# Antibody Fv replacements against a stress-response A/B barrel domain-containing protein

The target is a stress-response A/B barrel domain-containing protein.

Target sequence: MIRHIVPFRLKHGKGTPEEAGFLAALAKLAEIPGVLNLQVLPQISRKNDFDYGVSMEFASNADYQAYNDHPDHVAFVQGRWLPEVAAFLEIDFILDWGVADTAQPVTINPEG

Starting Fv, numbered sequentially along each chain: VH: DVQLQESGPGLVKPSQSLSLTCTVTGYSITDVNLMNWIRQFPGNKLEWMGYISSRGRTAYNPSLKSRISITRDTSKNQFFLQLNSVTTEDTATYYCAINIGADQYWGQGTLVTVSA VL: DIVLTQSPTIMSVSPGEKVTLTCSASSSVKFNILYWYQQKPGSSPKVWIYSTSNLASGVPARFSGSGSGTSYSLTISSMEAEDAASYFCLQMSGGSSTFGGGTKLELK

Folding the sequences together gives this model.
């Protein structure tokens, strides 16, 4: 099980119709086969500049790759995401990793 | 300066294959989002033919899916169109175009005439 | 497949007049991904408006785009001579892109 989380900030101003339109379009990615538990959520931590996040899950890496290559996802990325997102960070977790006594600091490089 | 140039034969006989090359300068095609082929018929109608993505995945216009192939050579900074079993209805100006982020860049176009 | 219809095929407009070009889709355009291209004779098409309402770089502020679902428009608040061109809409849906038939905008 993979959890895919993307905090982001839009080029649109807060409270604008353009922002609302983007968030509504983003929510429709839930209709792509293999996408589980899609949520679009406000980001409230003072420690970063992201305004929102999108969260979803995939049963397998194969389902995740099928989502990445799905024509609706490609179209959304090209036609909405790239033009309208000012900044984002992609964060992917493996949910069923059994770590009881092996936890250690993890350095994450947010730059792709 | 990002520039695209289409090249290939300007005359192709019916039933043969049309092969075009798009040469990209000023930007690496390994970093583009989509590499597209578009054609414009006599009378100005535009048709999107297909793309190859940065991941090497293709999507084709359903009307062409049995005849079209789009490929790339990252070492030459080129991508290619092959259209099989052409007819006179395939006579058009052929464009290549790339998407870099939210922007799109087009070549000047090349006329391909399909005639006996 | 979504069919995009642009009418009329030719539109003649006097300088300074407001222009509205329309693009009608046979079914709802997914994600509102509707592009407008401008093409002048002898040149390749150029993205003019992307994602329904966003102006491409260098496009004058007199241009705007709007729409949703099956109905989209490009508006020029005050026609100028340099705006005479052919305009095409394009949608991205279901892994394919579809162009409208175009409207040739002429200066009267």
């Amino acid at each position: 099980m993979i959890r895919h989380i993307v905090p982001f900030r839009l080029k649109h101003g807060k409270g604008t119709p353009e922002e609302a339109g983007f968030l509504a379009a983003l929510a429709k990615l839930a209709e792509i086969p293999g996408v589980l538990n899609l949520q679009v959520l406000p980001q409230i931590s003072r420690k970063n500049d992201f305004d929102y996040g999108v969260s979803m899950e995939f049963a397998s890496n194969a389902d995740y790759q099928a989502y990445n290559d799905h024509p609706d996802h490609v179209a959304f990325v090209q036609g909405r995401w790239l033009p309208e997102v000012a900044a984002f960070l992609e964060i992917d977790f493996i949910l069923d990793w059994g770590v009881a006594d092996t936890a250690q600091p993890v350095t994450i490089n947010p730059e792709g | 300066d990002v520039q695209l140039q289409e090249s290939g034969p300007g005359l192709v006989k019916p039933s043969q294959s049309l092969s075009l090359t798009c040469t990209v300068t000023g930007y690496s095609i390994t970093d583009v989002n989509l590499m597209n082929w578009i054609r414009q018929f006599p009378g100005n109608k535009l048709e999107w033919m297909g793309y190859i993505s940065s991941r090497g995945r293709t999507a084709y216009n359903p009307s062409l899916k049995s005849r079209i192939s789009i490929t790339r050579d990252t070492s030459k900074n080129q991508f290619f169109l092959q259209l099989n079993s052409v007819t006179t209805e395939d006579t058009a100006t052929y464009y290549c175009a790339i998407n870099i982020g939210a922007d799109q860049y087009w070549g000047q176009g090349t006329l391909v005439t399909v005639s006996a | 497949d979504i069919v995009l219809t642009q009418s009329p095929t030719i539109m003649s407009v006097s300088p300074g007049e407001k222009v509205t070009l329309t693009c009608s889709a046979s079914s709802s355009v997914k994600f509102n991904i509707l592009y407008w291209y401008q093409q002048k004779p002898g040149s390749s098409p150029k993205v003019w408006i992307y994602s329904t309402s966003n102006l491409a770089s260098g496009v004058p502020a007199r241009f705007s785009g709007s729409g949703s679902g099956t109905s989209y428009s490009l508006t020029i608040s005050s026609m100028e001579a340099e705006d005479a061109a052919s305009y095409f809409c394009l949608q991205m849906s279901g892994g394919s892109s579809t162009f409208g038939g175009g409207t040739k905008l002429e200066l009267k």

All structures and binding outcomes described here are computed rather than measured.

## Trial 1

The pair light N32→D and light Y50→I seems to enhance predicted affinity over the starting design, and the variant becomes the current lead. Light position 32, in CDR-L1, only grazes target R80 before and after, although aspartate may complement that positive charge. Framework residue light I50 lies against target P83, as tyrosine did. Elsewhere, light K30 gains a salt bridge to target E31 and heavy A102 meets target L82. Neither replacement can be credited alone.

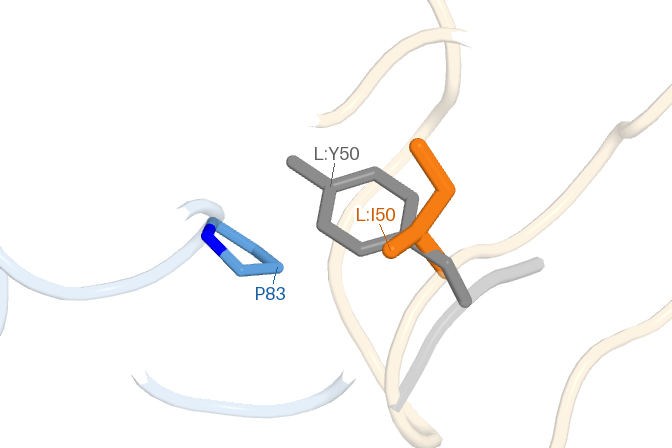
Light Y50→I beside target P83, with the old side chain gray, the new one orange and target residues blue. The close-ups each come from a single predicted structure, whose polar contacts are dashed; the discussion ignores those that don't recur across predictions.

## Trial 2

Model output for heavy L34→G with light I33→Y: greatly impaired binding to the target. In the current lead, heavy L34 (CDR-H1) rests on target V74 and Q78, and light I33 (CDR-L1) on target A75, G79 and R80. The variant cannot be placed reliably, so its contacts are unknown. Removing one aliphatic side chain and enlarging the other may spoil the fit along this helical surface. The current lead stands.

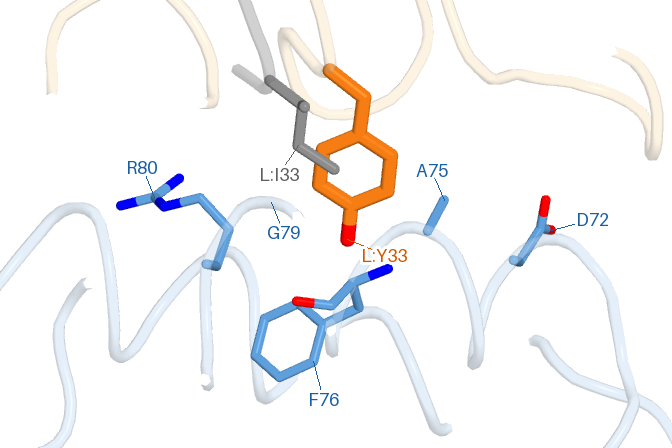
Light I33→Y with target D72, A75, F76, G79 and R80.

## Trial 3

With heavy R57→D, light G94→R and light G95→A, the binder may well bind the target far less avidly, according to the prediction. Heavy R57 (CDR-H2) forms a salt bridge with target D69, whereas aspartate puts a like charge beside it. In CDR-L3, where the glycines only skim the target, light R94 adds a backbone hydrogen bond to target D72 and light A95 touches target P71. Repulsion plausibly outweighs these additions, though losing the flexible glycines could also matter. Nothing is carried forward.

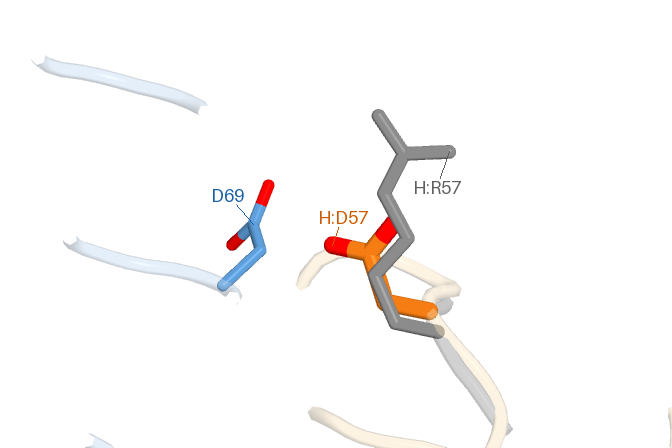
Heavy R57→D beside target D69.

## Trial 4

With light F31→N, light Y35→L and light N54→S in place, predicted binding falls, and the current lead is kept. Light F31 (CDR-L1) sits among target A25, K28, L29, D72 and F76. Asparagine still touches A25 and hydrogen-bonds to K28, but leaves the rest of this partly hydrophobic site, a likely cost. Light position 35 loses marginal contact with target Q78 and G79, while light position 54 stays peripheral.

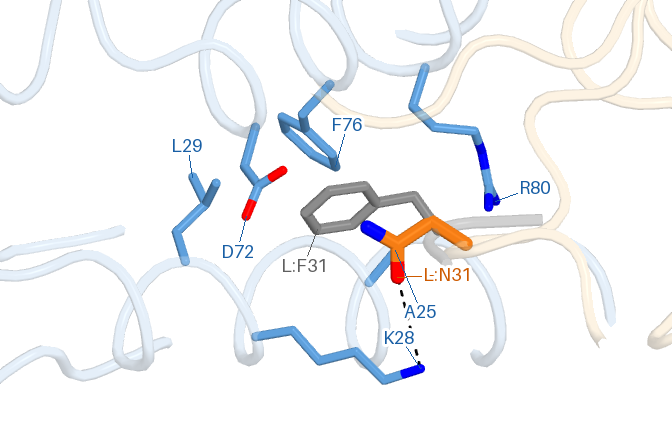
Light F31→N with target A25, K28, L29, D72, F76 and R80.

## Trial 5

Combining heavy Y51→M, heavy R55→S and heavy A102→Y produces much looser predicted binding than the current lead shows. In CDR-H2, heavy Y51 covers target V74, and heavy R55 makes a hydrogen bond to target Q65 and a salt bridge to target D69. Neither substitute holds a stable contact. Heavy Y102 (CDR-H3) meets target L82 and P83 just as alanine does, so the CDR-H2 losses are the likelier cause. The variant is dropped.

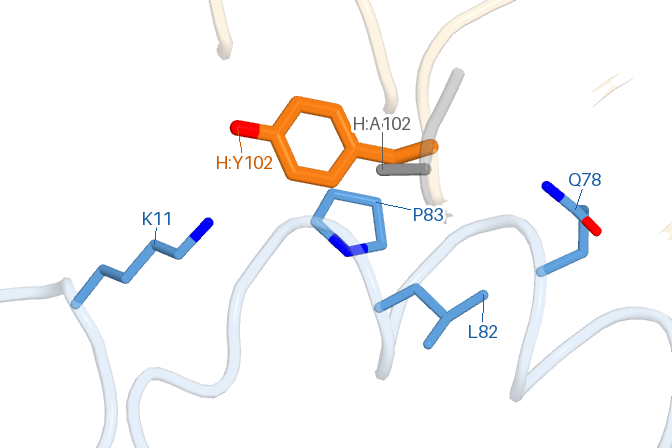
Heavy A102→Y with target K11, Q78, L82 and P83.

## Trial 6

The set heavy N99→G, heavy G101→S and light F31→L seems to diminish predicted affinity sharply and is not retained. CDR-H3 releases target Q78, losing both the packing of heavy N99 and the backbone hydrogen bond of heavy G101. Light L31 reaches target K28 and F76 but not A25, L29 or D72, and its backbone no longer bonds to target R80. Leucine may be too small for this site, although the CDR-H3 changes could be equally responsible.

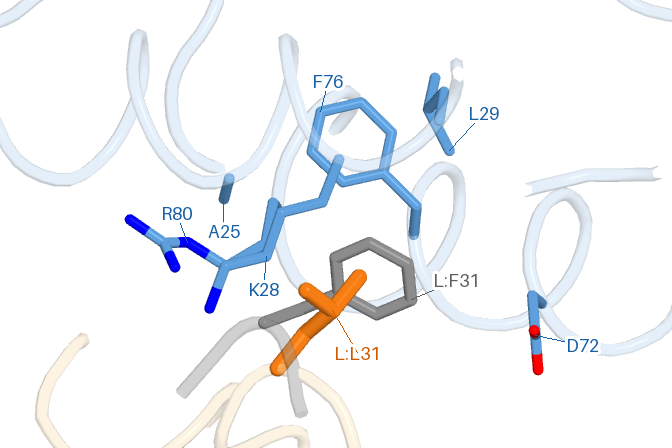
Light F31→L with target A25, K28, L29, D72, F76 and R80.

## Trial 7

Model output for heavy R57→M with light I33→F: severely impaired binding, so the current lead is unchanged. Heavy M57 stays against target D69 without the salt bridge. Light F33 trades target G79 for F76, while heavy G101 and light M92 lose their contacts with target Q78. Together with trial 2, this suggests that a ring at light position 33 crowds the helix, though neither trial isolates it.

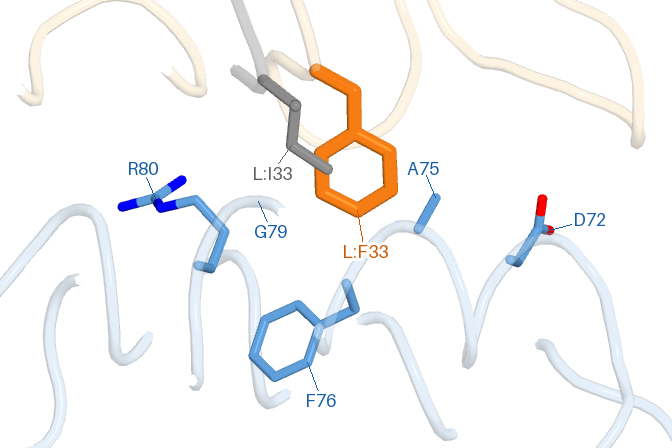
Light I33→F with target D72, A75, F76, G79 and R80.

## Trial 8

With heavy Y51→R, heavy R55→G and light G94→A, the modelled binder may well bind less avidly. Heavy R51 only brushes target V74, and heavy G55 gives up the bonds to target Q65 and D69. Light A94 remains marginal, near target P71 and D72. As in trial 5, the cost probably lies in CDR-H2, where the new arginine does not take over the lost salt bridge. The current lead stays.

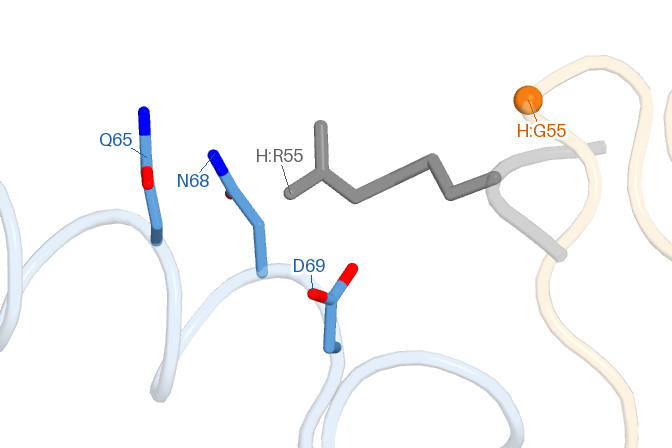
Heavy R55→G with target Q65, N68 and D69.

## Trial 9

With heavy R57→I, light F31→Y and light M92→Y in place, predicted binding rises, and this variant becomes the current lead. Light Y31 keeps the ring against target K28, L29, D72 and F76 and adds a hydrogen bond to D72. In CDR-L3, light M92 touches target A75 and Q78, whereas light Y92 lies across target P71, D72 and A75. It hydrogen-bonds to the D72 side chain and the backbone of P71 and D72. Light K30 shifts from target D72 toward K28.

The tyrosines, each pairing a broad ring with a hydroxyl, probably supply the gain. Heavy I57 contacts target D69 without a salt bridge, so that charge pair is dispensable in this combination.

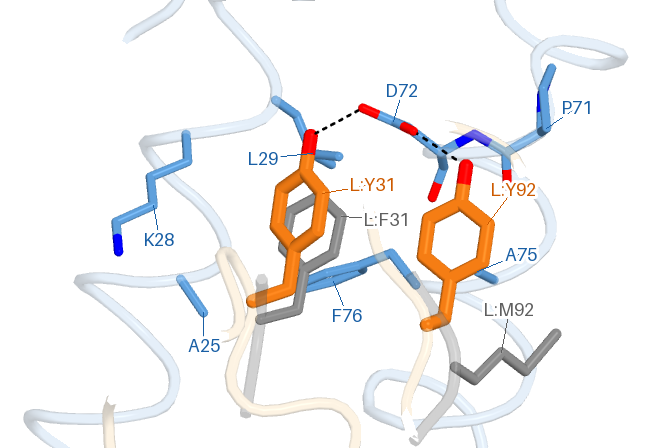
Light F31→Y and light M92→Y with target A25, K28, L29, P71, D72, A75 and F76.

## Trial 10

Light Y31→G with light I50→L, when compared with the current lead, produces far looser predicted binding and is discarded. Light G31 keeps only the backbone hydrogen bond to target R80, losing the ring's packing and its bond to target D72. Light L50 still meets target P83, so the vacated aromatic site is the more plausible explanation.

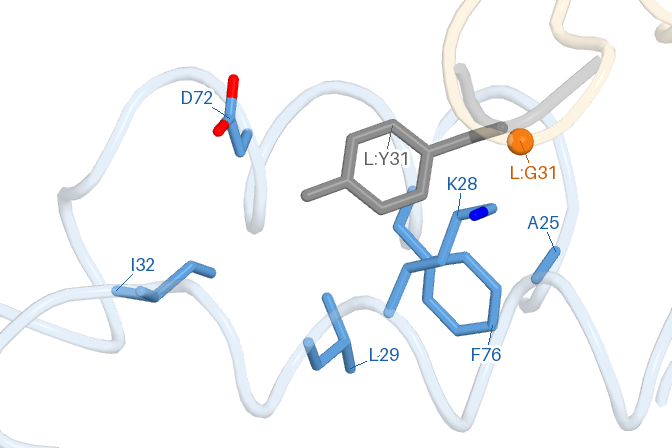
Light Y31→G with target A25, K28, L29, I32, D72 and F76.

## Trial 11

The pair light N54→L and light Y92→L seems to diminish predicted affinity, leaving the current lead in place. Light position 54 (CDR-L2) contacts target P83 with either side chain. Light L92 merely grazes target A75 and has no hydroxyl to bond with target P71 or D72. Light K30 regains its salt bridge to D72, apparently without making up the loss.

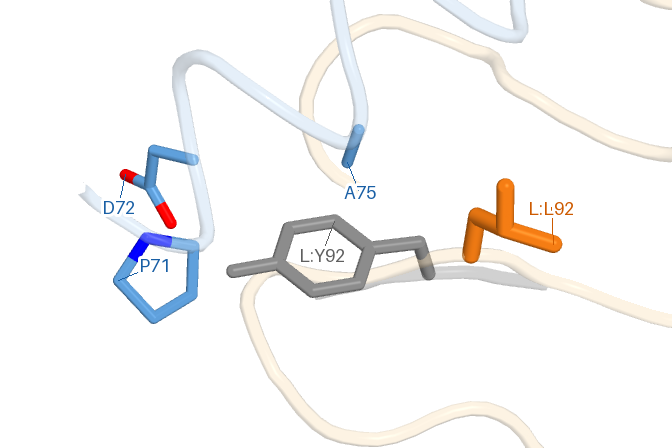
Light Y92→L with target P71, D72 and A75.

## Trial 12

Model output for heavy N99→T with light S97→Y: improved binding to the target, making this the current lead. Heavy T99 preserves the hydrogen bond that asparagine makes to target Q78, with less packing. Light Y97 (CDR-L3) just reaches target A75, where serine has no stable contact. Light S51 exchanges a hydrogen bond to target R80 for contact with target E84. These small shifts do not clearly explain the gain.

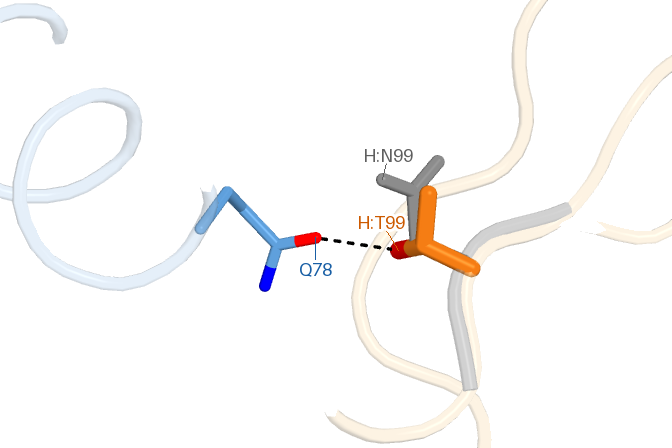
Heavy N99→T beside target Q78.

## Trial 13

With heavy T99→N, light Y92→M and light Y97→A, the binder may well bind far less avidly in the model. Heavy N99 still bonds to target Q78, and light A97 loses a marginal contact with target A75. Light M92 retains A75 but surrenders the packing and hydrogen bonds at target P71 and D72, probably the main cost. Undoing the preceding gain may add to it. The current lead is retained.

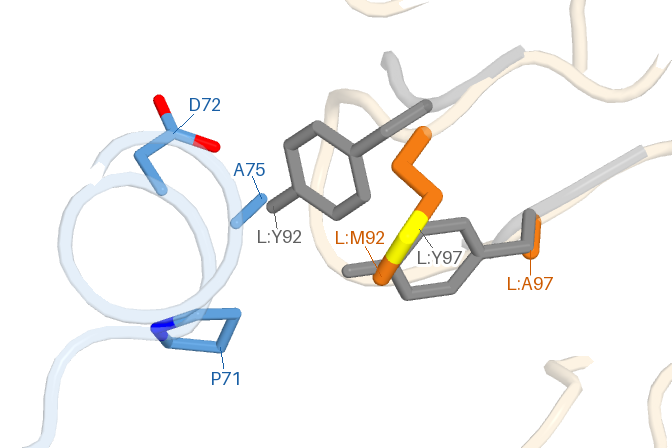
Light Y92→M and light Y97→A with target P71, D72 and A75.

## Trial 14

With heavy I57→Y, heavy A102→V and light Y92→I in place, predicted binding falls, and none is carried forward. Heavy Y57 gains a hydrogen bond to target D69, and heavy V102 keeps alanine's contacts with target L82 and P83. Light I92 touches only target A75. Like leucine and methionine, it leaves target P71 and D72 unengaged, suggesting that hydrophobicity alone is insufficient here.

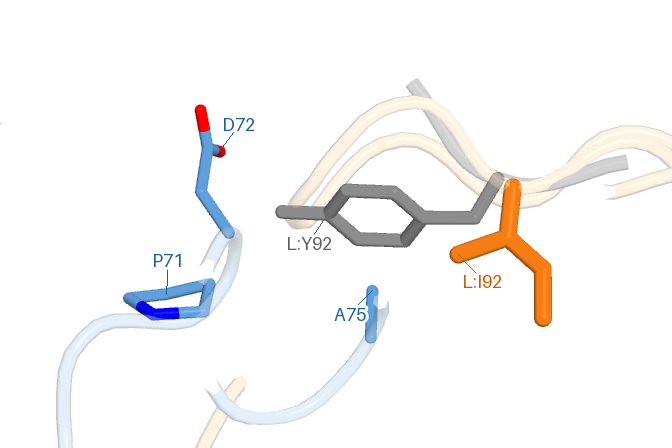
Light Y92→I with target P71, D72 and A75.

## Trial 15

Heavy L34→N with light Y35→P produces much looser predicted binding than the current lead, which stands. Polar heavy N34 barely reaches target V74 and Q78, against which leucine packs. Light P35 loses the faint contact with target Q78 and G79, and proline may also distort the end of CDR-L1. Light K30 loses its interactions with target K28 and E31 while pairing with D72. Either replacement could be responsible.

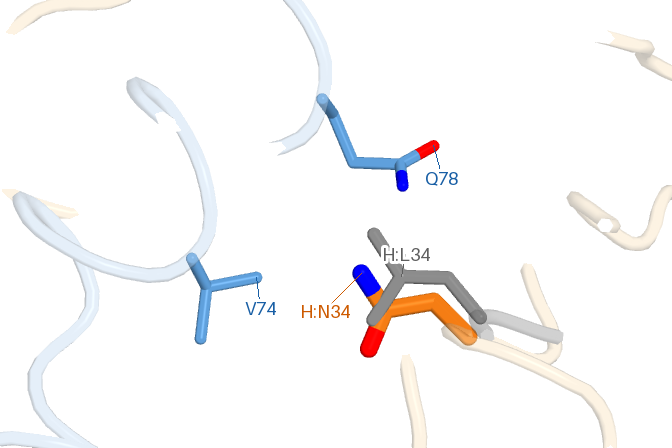
Heavy L34→N with target V74 and Q78.

## Final design and target preferences

The best design comes from trial 12 and is predicted to bind far better than the start, with a confidently modelled interface. It carries heavy R57→I and N99→T, and light F31→Y, N32→D, Y50→I, M92→Y and S97→Y.

Final sequence: VH: DVQLQESGPGLVKPSQSLSLTCTVTGYSITDVNLMNWIRQFPGNKLEWMGYISSRGITAYNPSLKSRISITRDTSKNQFFLQLNSVTTEDTATYYCAITIGADQYWGQGTLVTVSA VL: DIVLTQSPTIMSVSPGEKVTLTCSASSSVKYDILYWYQQKPGSSPKVWIISTSNLASGVPARFSGSGSGTSYSLTISSMEAEDAASYFCLQYSGGSYTFGGGTKLELK

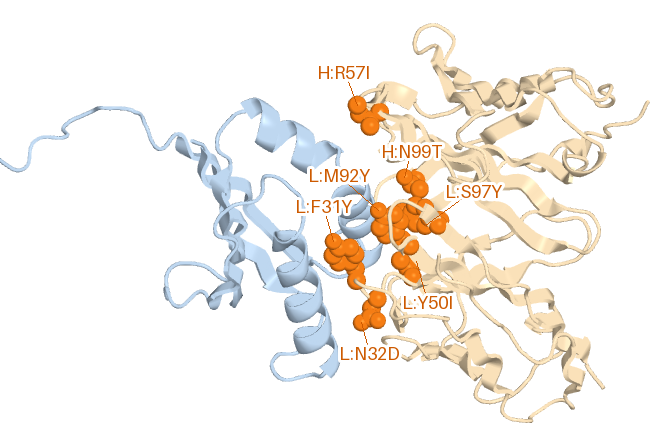
The final complex, with the target pale blue, the binder pale orange and side chains that differ from the start as orange spheres.

The predictions favor tyrosines converging on target D72. Light Y31 fills the site lined by target K28, L29 and F76, while light Y92 covers target P71 and A75. Around them, they favor aliphatic side chains: light I33 at target A75 and R80, heavy L34 at target V74 and Q78, and light I50 and heavy A102 at target P83. Heavy Y51 also covers V74. The polar partners retained are heavy R55 for target D69, heavy T99 for target Q78, light K30 for target E31 and light S51 for target G79 and E84.

The predictions disfavor non-aromatic residues at light positions 31 and 92, rings at light position 33, glycine or asparagine at heavy position 34, an acid facing target D69, and joint loss of heavy Y51 and R55. Because every trial combines replacements, these position-level preferences remain inferences.